Designing an antibody Fv against a PTS EIIB type-2 domain

The target is a PTS EIIB type-2 domain-containing protein from Bacillota, and the sequence used here may be a single domain of it. The binder is an antibody Fv, made of heavy and light variable domains. None of these binders has been made or assayed: every structure is computed and every effect on binding is a prediction.

Target sequence: MKIACVCAMGLGSSLILRMTVETALKQLHMKDVEVEVVDTSTARGSQADIIVSSHSFCEQLSDMGVAMIEVVNYTDANYIKEQLQKILFAQ

Starting Fv: VH: EVQLQQSGAELVKPGASVKLSCTASGFTDDDYLIHWVKQRPEKGLEWIGRIAPEDGETKYDPKFQDKATITADTSSNTAYLQLSSLTSEDTAVYYCAGEDESPWDYWGQGTTLTVSS VL: DIQMTQSPASLSASVGETVTITCRASGNLFNFVAWYQQKQGKSPQLLVYNAKKLGDGVPSRFSGSGSGTQYSLKINSLQPEDFGSYYCQHDTGELSTFGGGTKLEIK

Structure prediction before any mutation:
């Protein structure tokens, strides 16, 4: 499984978002999950199963048909954990 | 080499409670998981729940939330499954299984629980 | 809650045949699928995890495939020791669900 964090390149917030996603995955005891940070153009070619980003970027990518986690607080690991649980179990 | 050793067979009366044990050895990481699985005679496997012994966090299948309580004692590397208000539907073999690097590579030998009048 | 449907429920085959067991889910499992073999009176043993990876010591005649909502276990060149029950499982470390099982009988 692959998760793409879509951020503006070169910002510290992209590292924070990646770390927050990785913290949530560890709390879920999930293994063999690839997490990468990409921009919007790279995200379209990434073959990600889940996109984690701001409202603005999630809207730009909404045509991809990929599950989205829209984040307001980039440090909120509990929120990302809850959204991952919904995607994995609320089918 | 990981090993999971389960407690011996139990014969109990309806309405009682029982506490089954699963002692783990050989895990290299502290963040391993212990799962509990029920198998009634000639039936499939049913996941009951799991515990992360490092922090005591538990998760349960909703149908077992009022039946089962999973605990762990890190000093003895032992996980426990407590089953309450026993009925004949609780007659089964109960397995523990361990997860660290690979999903559920290690299984205990099973504990037979018989609930009979 | 994800529902798992395993088929067939039972299967008879001859030594040397190739068999396929299928597991269907009500939602995307994201390759978090494992397969287990259980011989009568014994604990289950892991065959395949993450949909396609073989467990340690598992013969190469076993293989897993699939994606999304449908996954399969294939046994090439069936051996007498392959008789028993087989289960698929969805497991993420948070929650787990087993398929109903397949009883494989060797003719």
């Amino acid at each position: 499984m692959k998760i793409a964090c879509v951020c503006a390149m070169g910002l510290g917030s992209s590292l924070i978002l990646r770390m927050t996603v990785e913290t949530a995955l560890k709390q879920l005891h999930m293994k063999d999950v690839e997490v990468e940070v990409v921009d919007t153009s790279t995200a379209r070619g990434s073959q990600a199963d889940i996109i984690v980003s701001s409202h603005s970027f999630c809207e730009q990518l909404s045509d991809m048909g990929v599950a989205m986690i829209e984040v307001v607080n980039y440090t909120d690991a509990n929120y990302i954990k809850e959204q991952l649980q919904k995607i994995l179990f609320a089918q | 080499e990981v090993q999971l050793q389960q407690s011996g067979a139990e014969l109990v009366k309806p309405g009682a409670s029982v506490k089954l044990s699963c002692t783990a050895s050989g895990f290299t990481d502290d963040d391993y998981l212990i799962h509990w699985v029920k198998q009634r005679p000639e039936k499939g496997l049913e996941w009951i729940g799991r515990i992360a012994p490092e922090d005591g966090e538990t998760k349960y299948d909703p149908k077992f939330q009022d039946k089962a309580t999973i605990t762990a004692d890190t000093s003895s590397n032992t996980a426990y499954l407590q089953l309450s208000s026993l009925t004949s539907e609780d007659t089964a073999v109960y397995y523990c299984a361990g997860e660290d690097e690979s999903p559920w590579d290690y299984w205990g030998q099973g504990t037979t629980l018989t609930v009979s009048s | 809650d994800i529902q798992m449907t395993q088929s067939p429920a039972s299967l008879s085959a001859s030594v040397g045949e190739t068999v396929t067991i299928t597991c269907r889910a009500s939602g995307n499992l994201f390759n978090f699928v494992a397969w287990y073999q259980q011989k009568q009176g014994k604990s289950p043993q892991l065959l395949v995890y993450n949909a396609k990876k073989l467990g340690d010591g598992v013969p190469s005649r076993f293989s897993g495939s699939g994606s999304g909502t449908q996954y399969s276990l294939k046994i090439n060149s069936l051996q007498p020791e392959d008789f028993g029950s087989y289960y698929c499982q969805h497991d993420t470390g948070e929650l787990s669900t087993f398929g109903g099982g397949t009883k494989l009988e060797i003719k």

Binder residues carry H: for the heavy chain or L: for the light chain, and target residues have no prefix. Numbering runs sequentially along each chain and follows no antibody scheme.

The site combines helical residues Q27, L28, Q85, I87, L88 and F89 with loop residues M1, H29, M30, K31, D32, V33, D49, A90 and Q91. In the starting model, L:F30 and L:F32 of CDR-L1 lie against the surface around M1, while L:T92, L:E94 and L:L95 of CDR-L3 gather at F89. L:N50 and L:K53 make polar contacts with D32, and H:L33 rests against H29. The starting design is the running best until a variant surpasses it.

The first variant combines H:R50Q, H:D100Q, L:F30I and L:L95Y, and it underperforms the start by a wide margin in silico. Beforehand, H:R50 in CDR-H2 grazes H29, H:D100 in CDR-H3 grazes K31, L:L95 touches F89, and L:F30 spans M1, D49, I87 and L88. Afterwards the Fv cannot be placed reliably on the target. Trading the broad ring of L:F30 for a shorter, branched side chain is a plausible cause, but the swaps arrive together and none can be singled out. All are dropped.

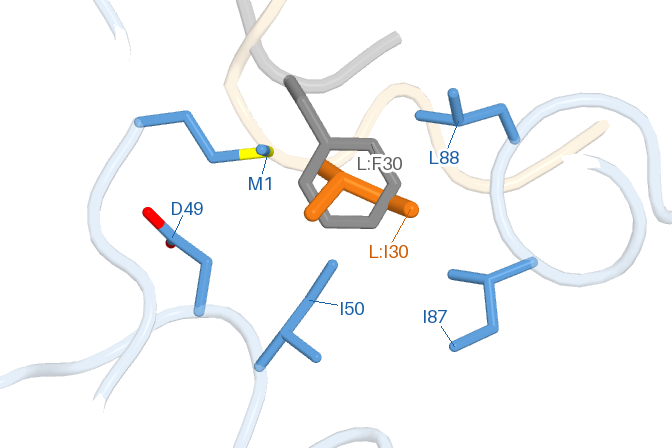
L:F30I beside M1, D49, I87 and L88, with the old side chain in gray, the new one in orange and target residues in blue. Only one of the repeated predictions is pictured each time, with dashes for its possible hydrogen bonds; only those that persist from model to model count as bonds in the text.

H:W104M, in CDR-H3, outperforms the start in silico and becomes the running best. Neither the tryptophan nor the methionine keeps a stable contact with the target, so the contacts do not explain the gain. A slimmer, more flexible side chain might let the loop settle differently.

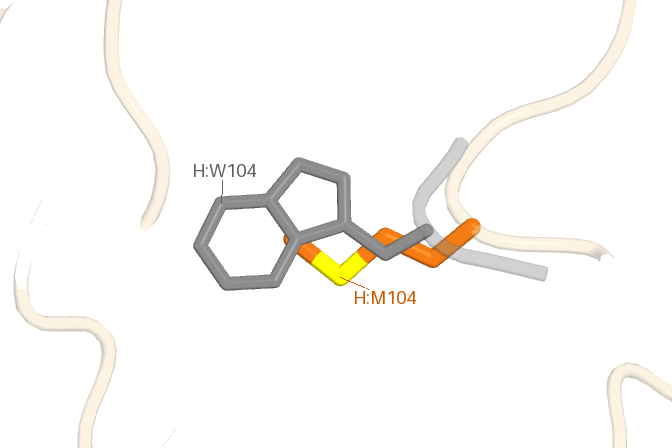
H:W104M, with no target residue near enough to be drawn.

With H:E57D in CDR-H2, the variant outperforms the running best in silico and replaces it. The glutamate hydrogen-bonds to H29, whereas the shorter aspartate only brushes it, and nearby H:D55 now forms a hydrogen bond to that histidine. The loop thus still offers H29 an acidic partner, perhaps in a better geometry.

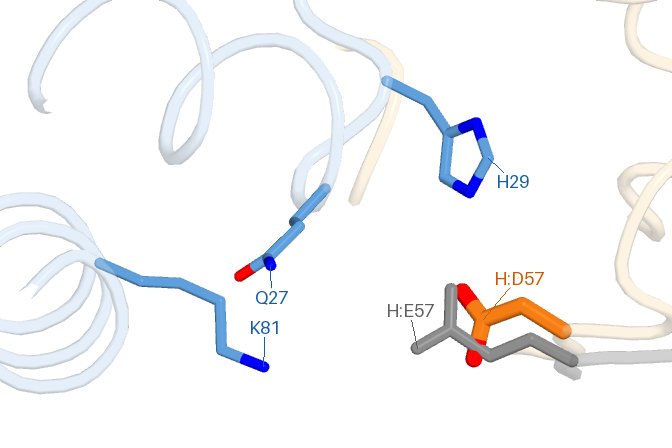
H:E57D with Q27, H29 and K81.

Pairing H:D29S with L:L95Y gives a variant that outperforms in silico, and both swaps are carried forward. H:29, in CDR-H1, has no lasting target contact as aspartate or serine. At L:95, tyrosine lies against F89 as leucine did, and either offers a reasonable nonpolar face to a phenyl ring. The credit cannot be divided, but tyrosine here is evidently tolerated, making it a less likely cause of the first variant's failure.

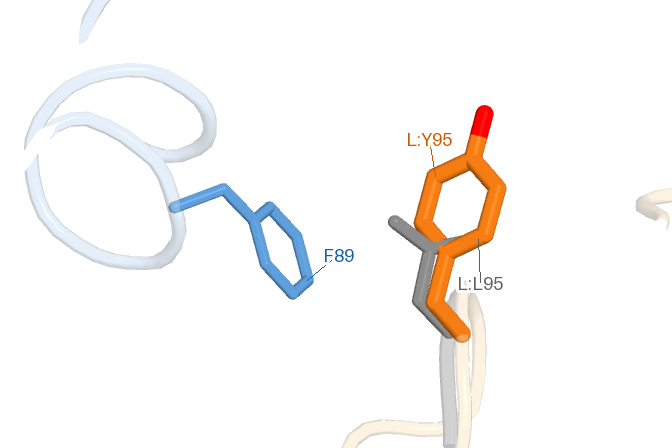
L:L95Y next to F89.

L:F30E underperforms severely in silico and is discarded. The phenylalanine covers M1, D49, I87 and L88, and with glutamate in its place no dependable complex emerges. A carboxylate would face mostly nonpolar side chains and the like charge of D49, which probably explains the collapse. This single swap shows how much the modelled interface depends on L:30.

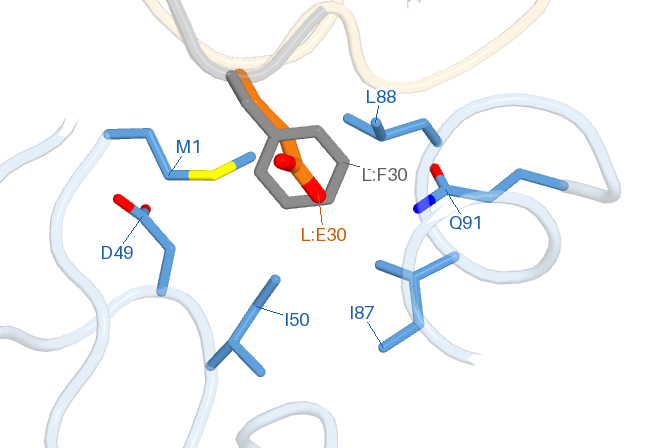
L:F30E laid onto the earlier design's pose, with M1, D49, I87, L88 and Q91.

L:T92Y, in CDR-L3, underperforms the running best in silico and is not kept. Threonine contacts F89, and tyrosine reaches L88 as well, while H:D31 gains a salt bridge with K31. However, L:F32 loses L88 and L:E94 loses its packing against F89. The large ring seems to win its extra reach by displacing its neighbours.

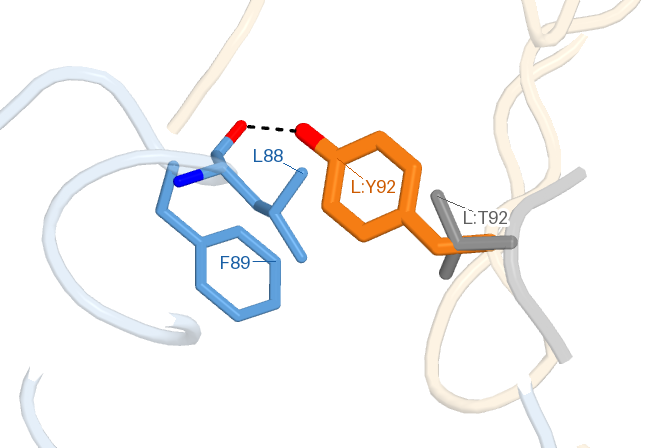
L:T92Y with L88 and F89.

A variant carrying H:D55E, H:D100S, L:N28R and L:Y95L performs about level with the running best in silico, and is not adopted. H:E55 keeps the hydrogen bond to H29, H:S100 keeps a backbone hydrogen bond to K31, and L:L95 still meets F89. In CDR-L1, L:R28 retains the asparagine's backbone hydrogen bond to Q91 and adds a salt bridge with D49. Meanwhile H:A52 loses contact with H29, and L:N50 loses its hydrogen bond to D32. The gains and losses may simply cancel.

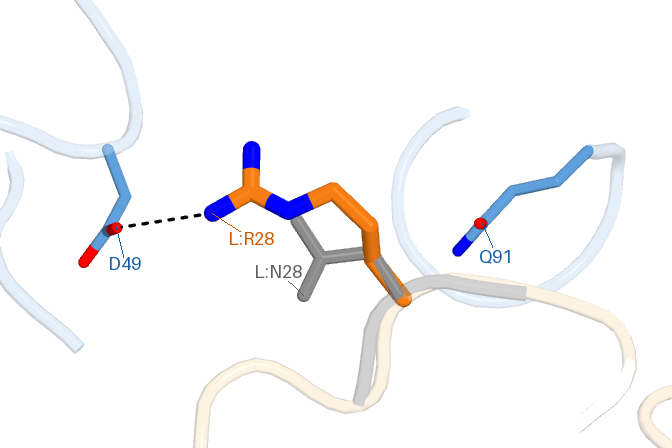
L:N28R with D49 and Q91.

After the swap L:F32M, the design underperforms in silico, so the phenylalanine stays. Its ring touches M1, M30, V33 and L88. Methionine keeps the others but lets go of V33, and the appearance of the H:D31 salt bridge with K31 does not compensate. Both side chains are nonpolar, which suggests that this spot prefers the breadth and rigidity of a ring.

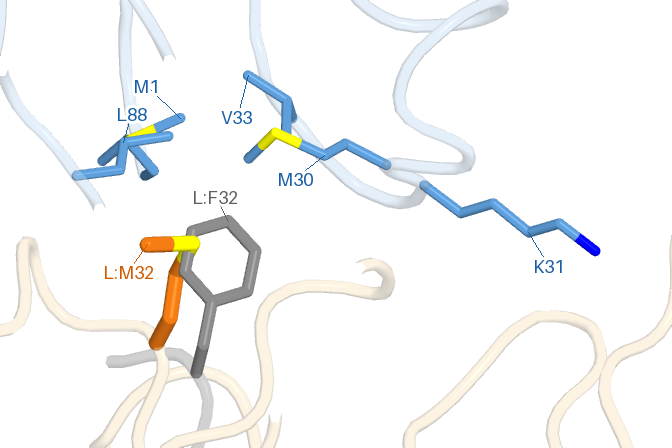
L:F32M among M1, M30, K31, V33 and L88.

L:F30W underperforms in silico and is set aside. Tryptophan preserves the contacts with M1, D49, I87 and L88 and adds a hydrogen bond to the backbone of I87. Elsewhere, H:D31 pairs with K31 and L:D1 makes a backbone hydrogen bond to Q91. These added contacts do not account for a decline. One inference is that an aromatic ring holds the pose, unlike glutamate, but that the larger indole fits less comfortably than phenyl.

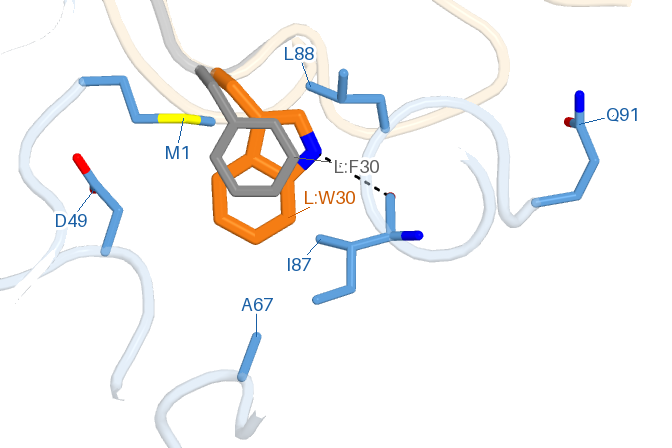
L:F30W with M1, D49, I87, L88 and Q91.

The variant with L:T92N underperforms in silico, leaving the running best unchanged. Asparagine gives up threonine's contact with F89 and only skims H29, M30 and L88. L:F32 again loses L88, as it does with tyrosine at L:92. Compact, branched threonine may therefore be the best of the three at leaving the neighbouring ring in place.

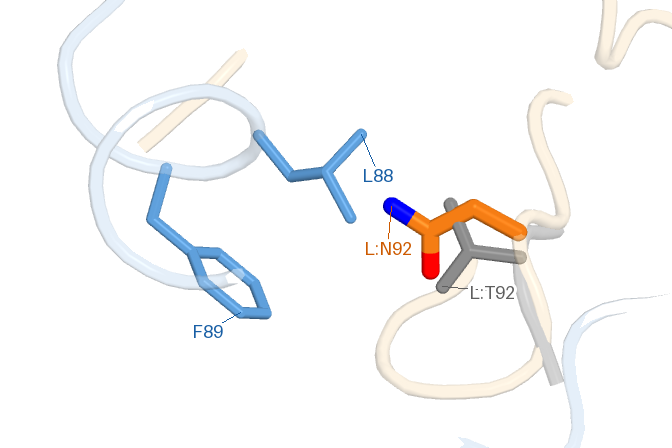
L:T92N near L88 and F89.

L:H90G, in CDR-L3, underperforms heavily in silico and is dropped. The histidine makes only glancing contact with F89, and glycine makes no stable contact, so little is lost directly. Yet L:F32 parts from L88 and L:T92 from F89. The histidine probably braces the loop and its neighbours, which a flexible residue with no side chain cannot do.

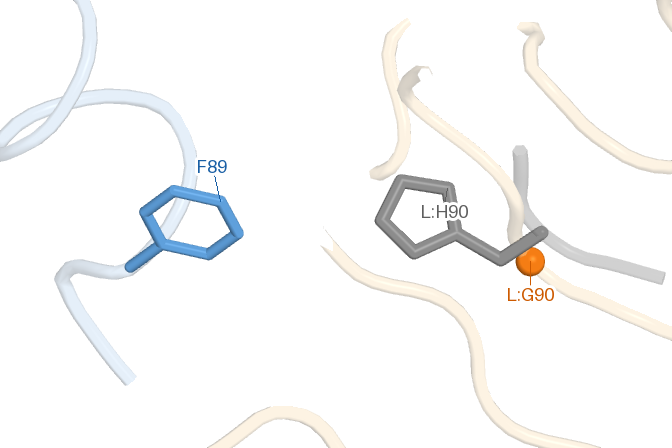
L:H90G with F89.

L:E94V outperforms in silico and becomes the running best. Glutamate lies against L28 and F89 and hydrogen-bonds to Q85. Valine gives up that bond, keeps L28 and F89, and adds M30. H:D57 also settles against H29 and L:H90 against F89, while L:N50 loses its packing against D32. The surroundings of L:94 are largely hydrophobic, so a small nonpolar side chain likely suits them better than a charge, even at the price of a hydrogen bond.

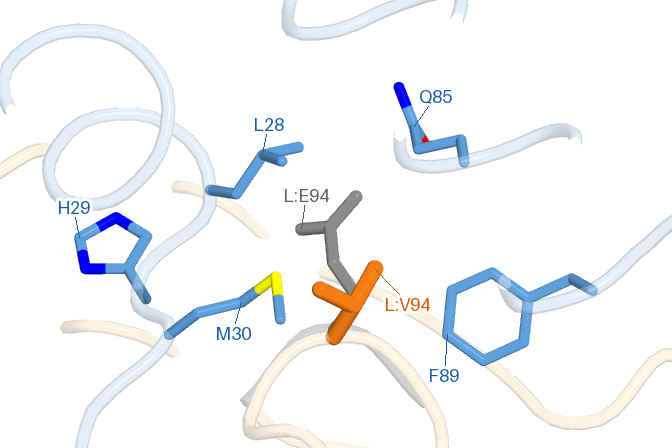
L:E94V with L28, H29, M30, Q85 and F89.

Together, H:E101D, L:L29A, L:D91I and L:Y95L outperform the running best in silico, and all are kept. In CDR-H3, the faint contact of H:101 moves from K31 to D32. L:29 in CDR-L1 and L:91 in CDR-L3 have no stable target contact before or after, and L:95 stays on F89. The larger changes lie elsewhere: L:D1 and L:S26 gain hydrogen bonds to Q91, and framework residue L:I2 meets F89. In exchange, L:N28 loses its bond to Q91, L:F32 loses V33, and L:K53 loses its salt bridge with D32. The light chain appears to shift toward the target's C-terminal end, though no single swap can be credited.

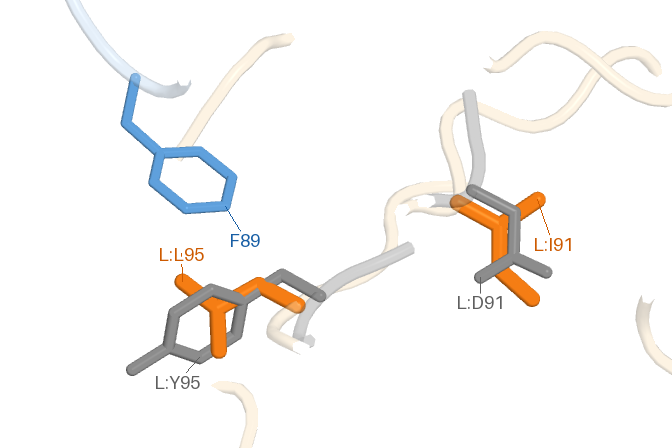
L:Y95L and L:D91I with F89.

In silico, L:L95E underperforms by a large margin, and leucine is retained. Glutamate still touches F89, but L:I2 loses that ring, and the bonds from L:D1 and L:S26 to Q91 disappear. L:F32 regains V33, L:K53 regains D32 and L:T92 regains F89, without rescuing the design. Since leucine and tyrosine both serve at L:95, the likely problem is a charge pressed against a hydrophobic ring.

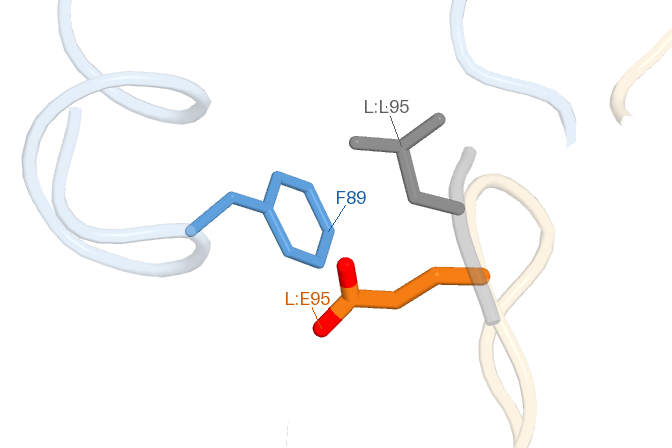
L:L95E beside F89.

The reversal H:D101E neither outperforms nor underperforms appreciably in silico, so aspartate remains. Either acid makes only marginal contact with D32. Side-chain length seems unimportant here, which suggests that the earlier four-swap gain came mainly from the light chain.

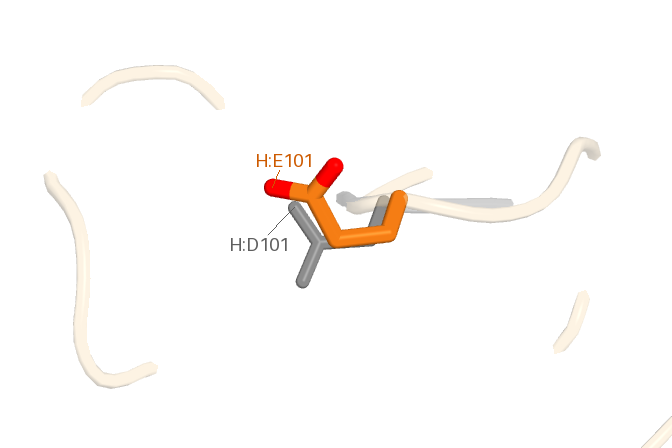
H:D101E, with no target residue within drawing range.

Combining H:D57N with L:G27D yields a variant that underperforms sharply in silico and is not kept. The contact of H:57 with H29 weakens when the acid becomes an amide. In CDR-L1, L:G27 grazes A90 and Q91, whereas aspartate presses against A90 alone. L:D1 and L:S26 lose their bonds to Q91, although the L:K53 salt bridge with D32 and the contact of L:T92 with F89 return. Either the lost charge near H29 or crowding near A90 could be responsible.

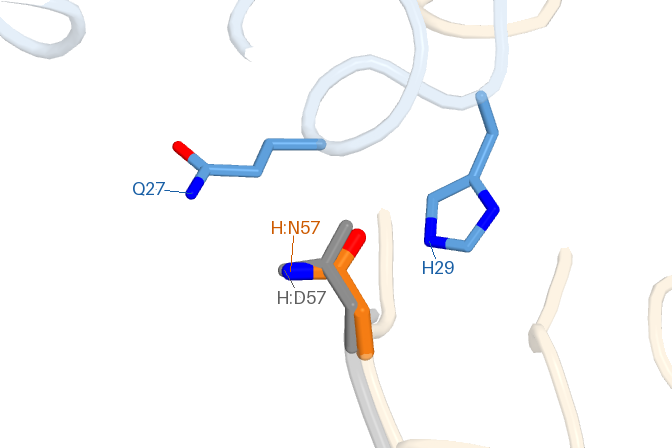
H:D57N with Q27 and H29.

The best design overall is the one that emerged from the swaps H:E101D, L:L29A, L:D91I and L:Y95L. It differs from the start by H:D29S, H:E57D, H:E101D, H:W104M, L:L29A, L:D91I and L:E94V. It far outperforms the start in silico, and its interface is predicted with confidence.

Final Fv: VH: EVQLQQSGAELVKPGASVKLSCTASGFTSDDYLIHWVKQRPEKGLEWIGRIAPEDGDTKYDPKFQDKATITADTSSNTAYLQLSSLTSEDTAVYYCAGEDDSPMDYWGQGTTLTVSS VL: DIQMTQSPASLSASVGETVTITCRASGNAFNFVAWYQQKQGKSPQLLVYNAKKLGDGVPSRFSGSGSGTQYSLKINSLQPEDFGSYYCQHITGVLSTFGGGTKLEIK

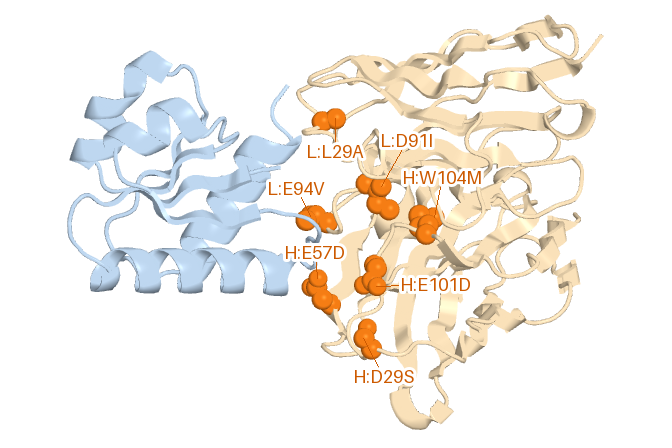
The whole final complex, with the target in pale blue, the binder in pale orange and side chains that differ from the start as orange spheres.

The predictions favor a hydrophobic light-chain core. Phenylalanine is the preferred residue tried at L:30, over M1, D49, I87 and L88, and at L:32, over M1, M30 and L88. Around F89 they favor valine at L:94 and an uncharged, largely nonpolar side chain at L:95, with histidine at L:90 and threonine at L:92 apparently supporting the arrangement. At the rim, the best model surrounds H29 with H:L33, H:A52 and the aspartates H:D55 and H:D57. It also pairs H:D31 and H:D100 with K31, L:N50 with D32, and L:D1 and L:S26 with Q91.

The predictions disfavor acids at L:30, L:94 and L:95, bulkier rings at L:30 and L:92, methionine at L:32, asparagine at L:92 and glycine at L:90, as well as the pairing of H:D57N with L:G27D. Added hydrogen bonds and salt bridges often accompany poorer variants here, so a well-fitted nonpolar core is expected to matter more for binding than extra polar contacts at its edge.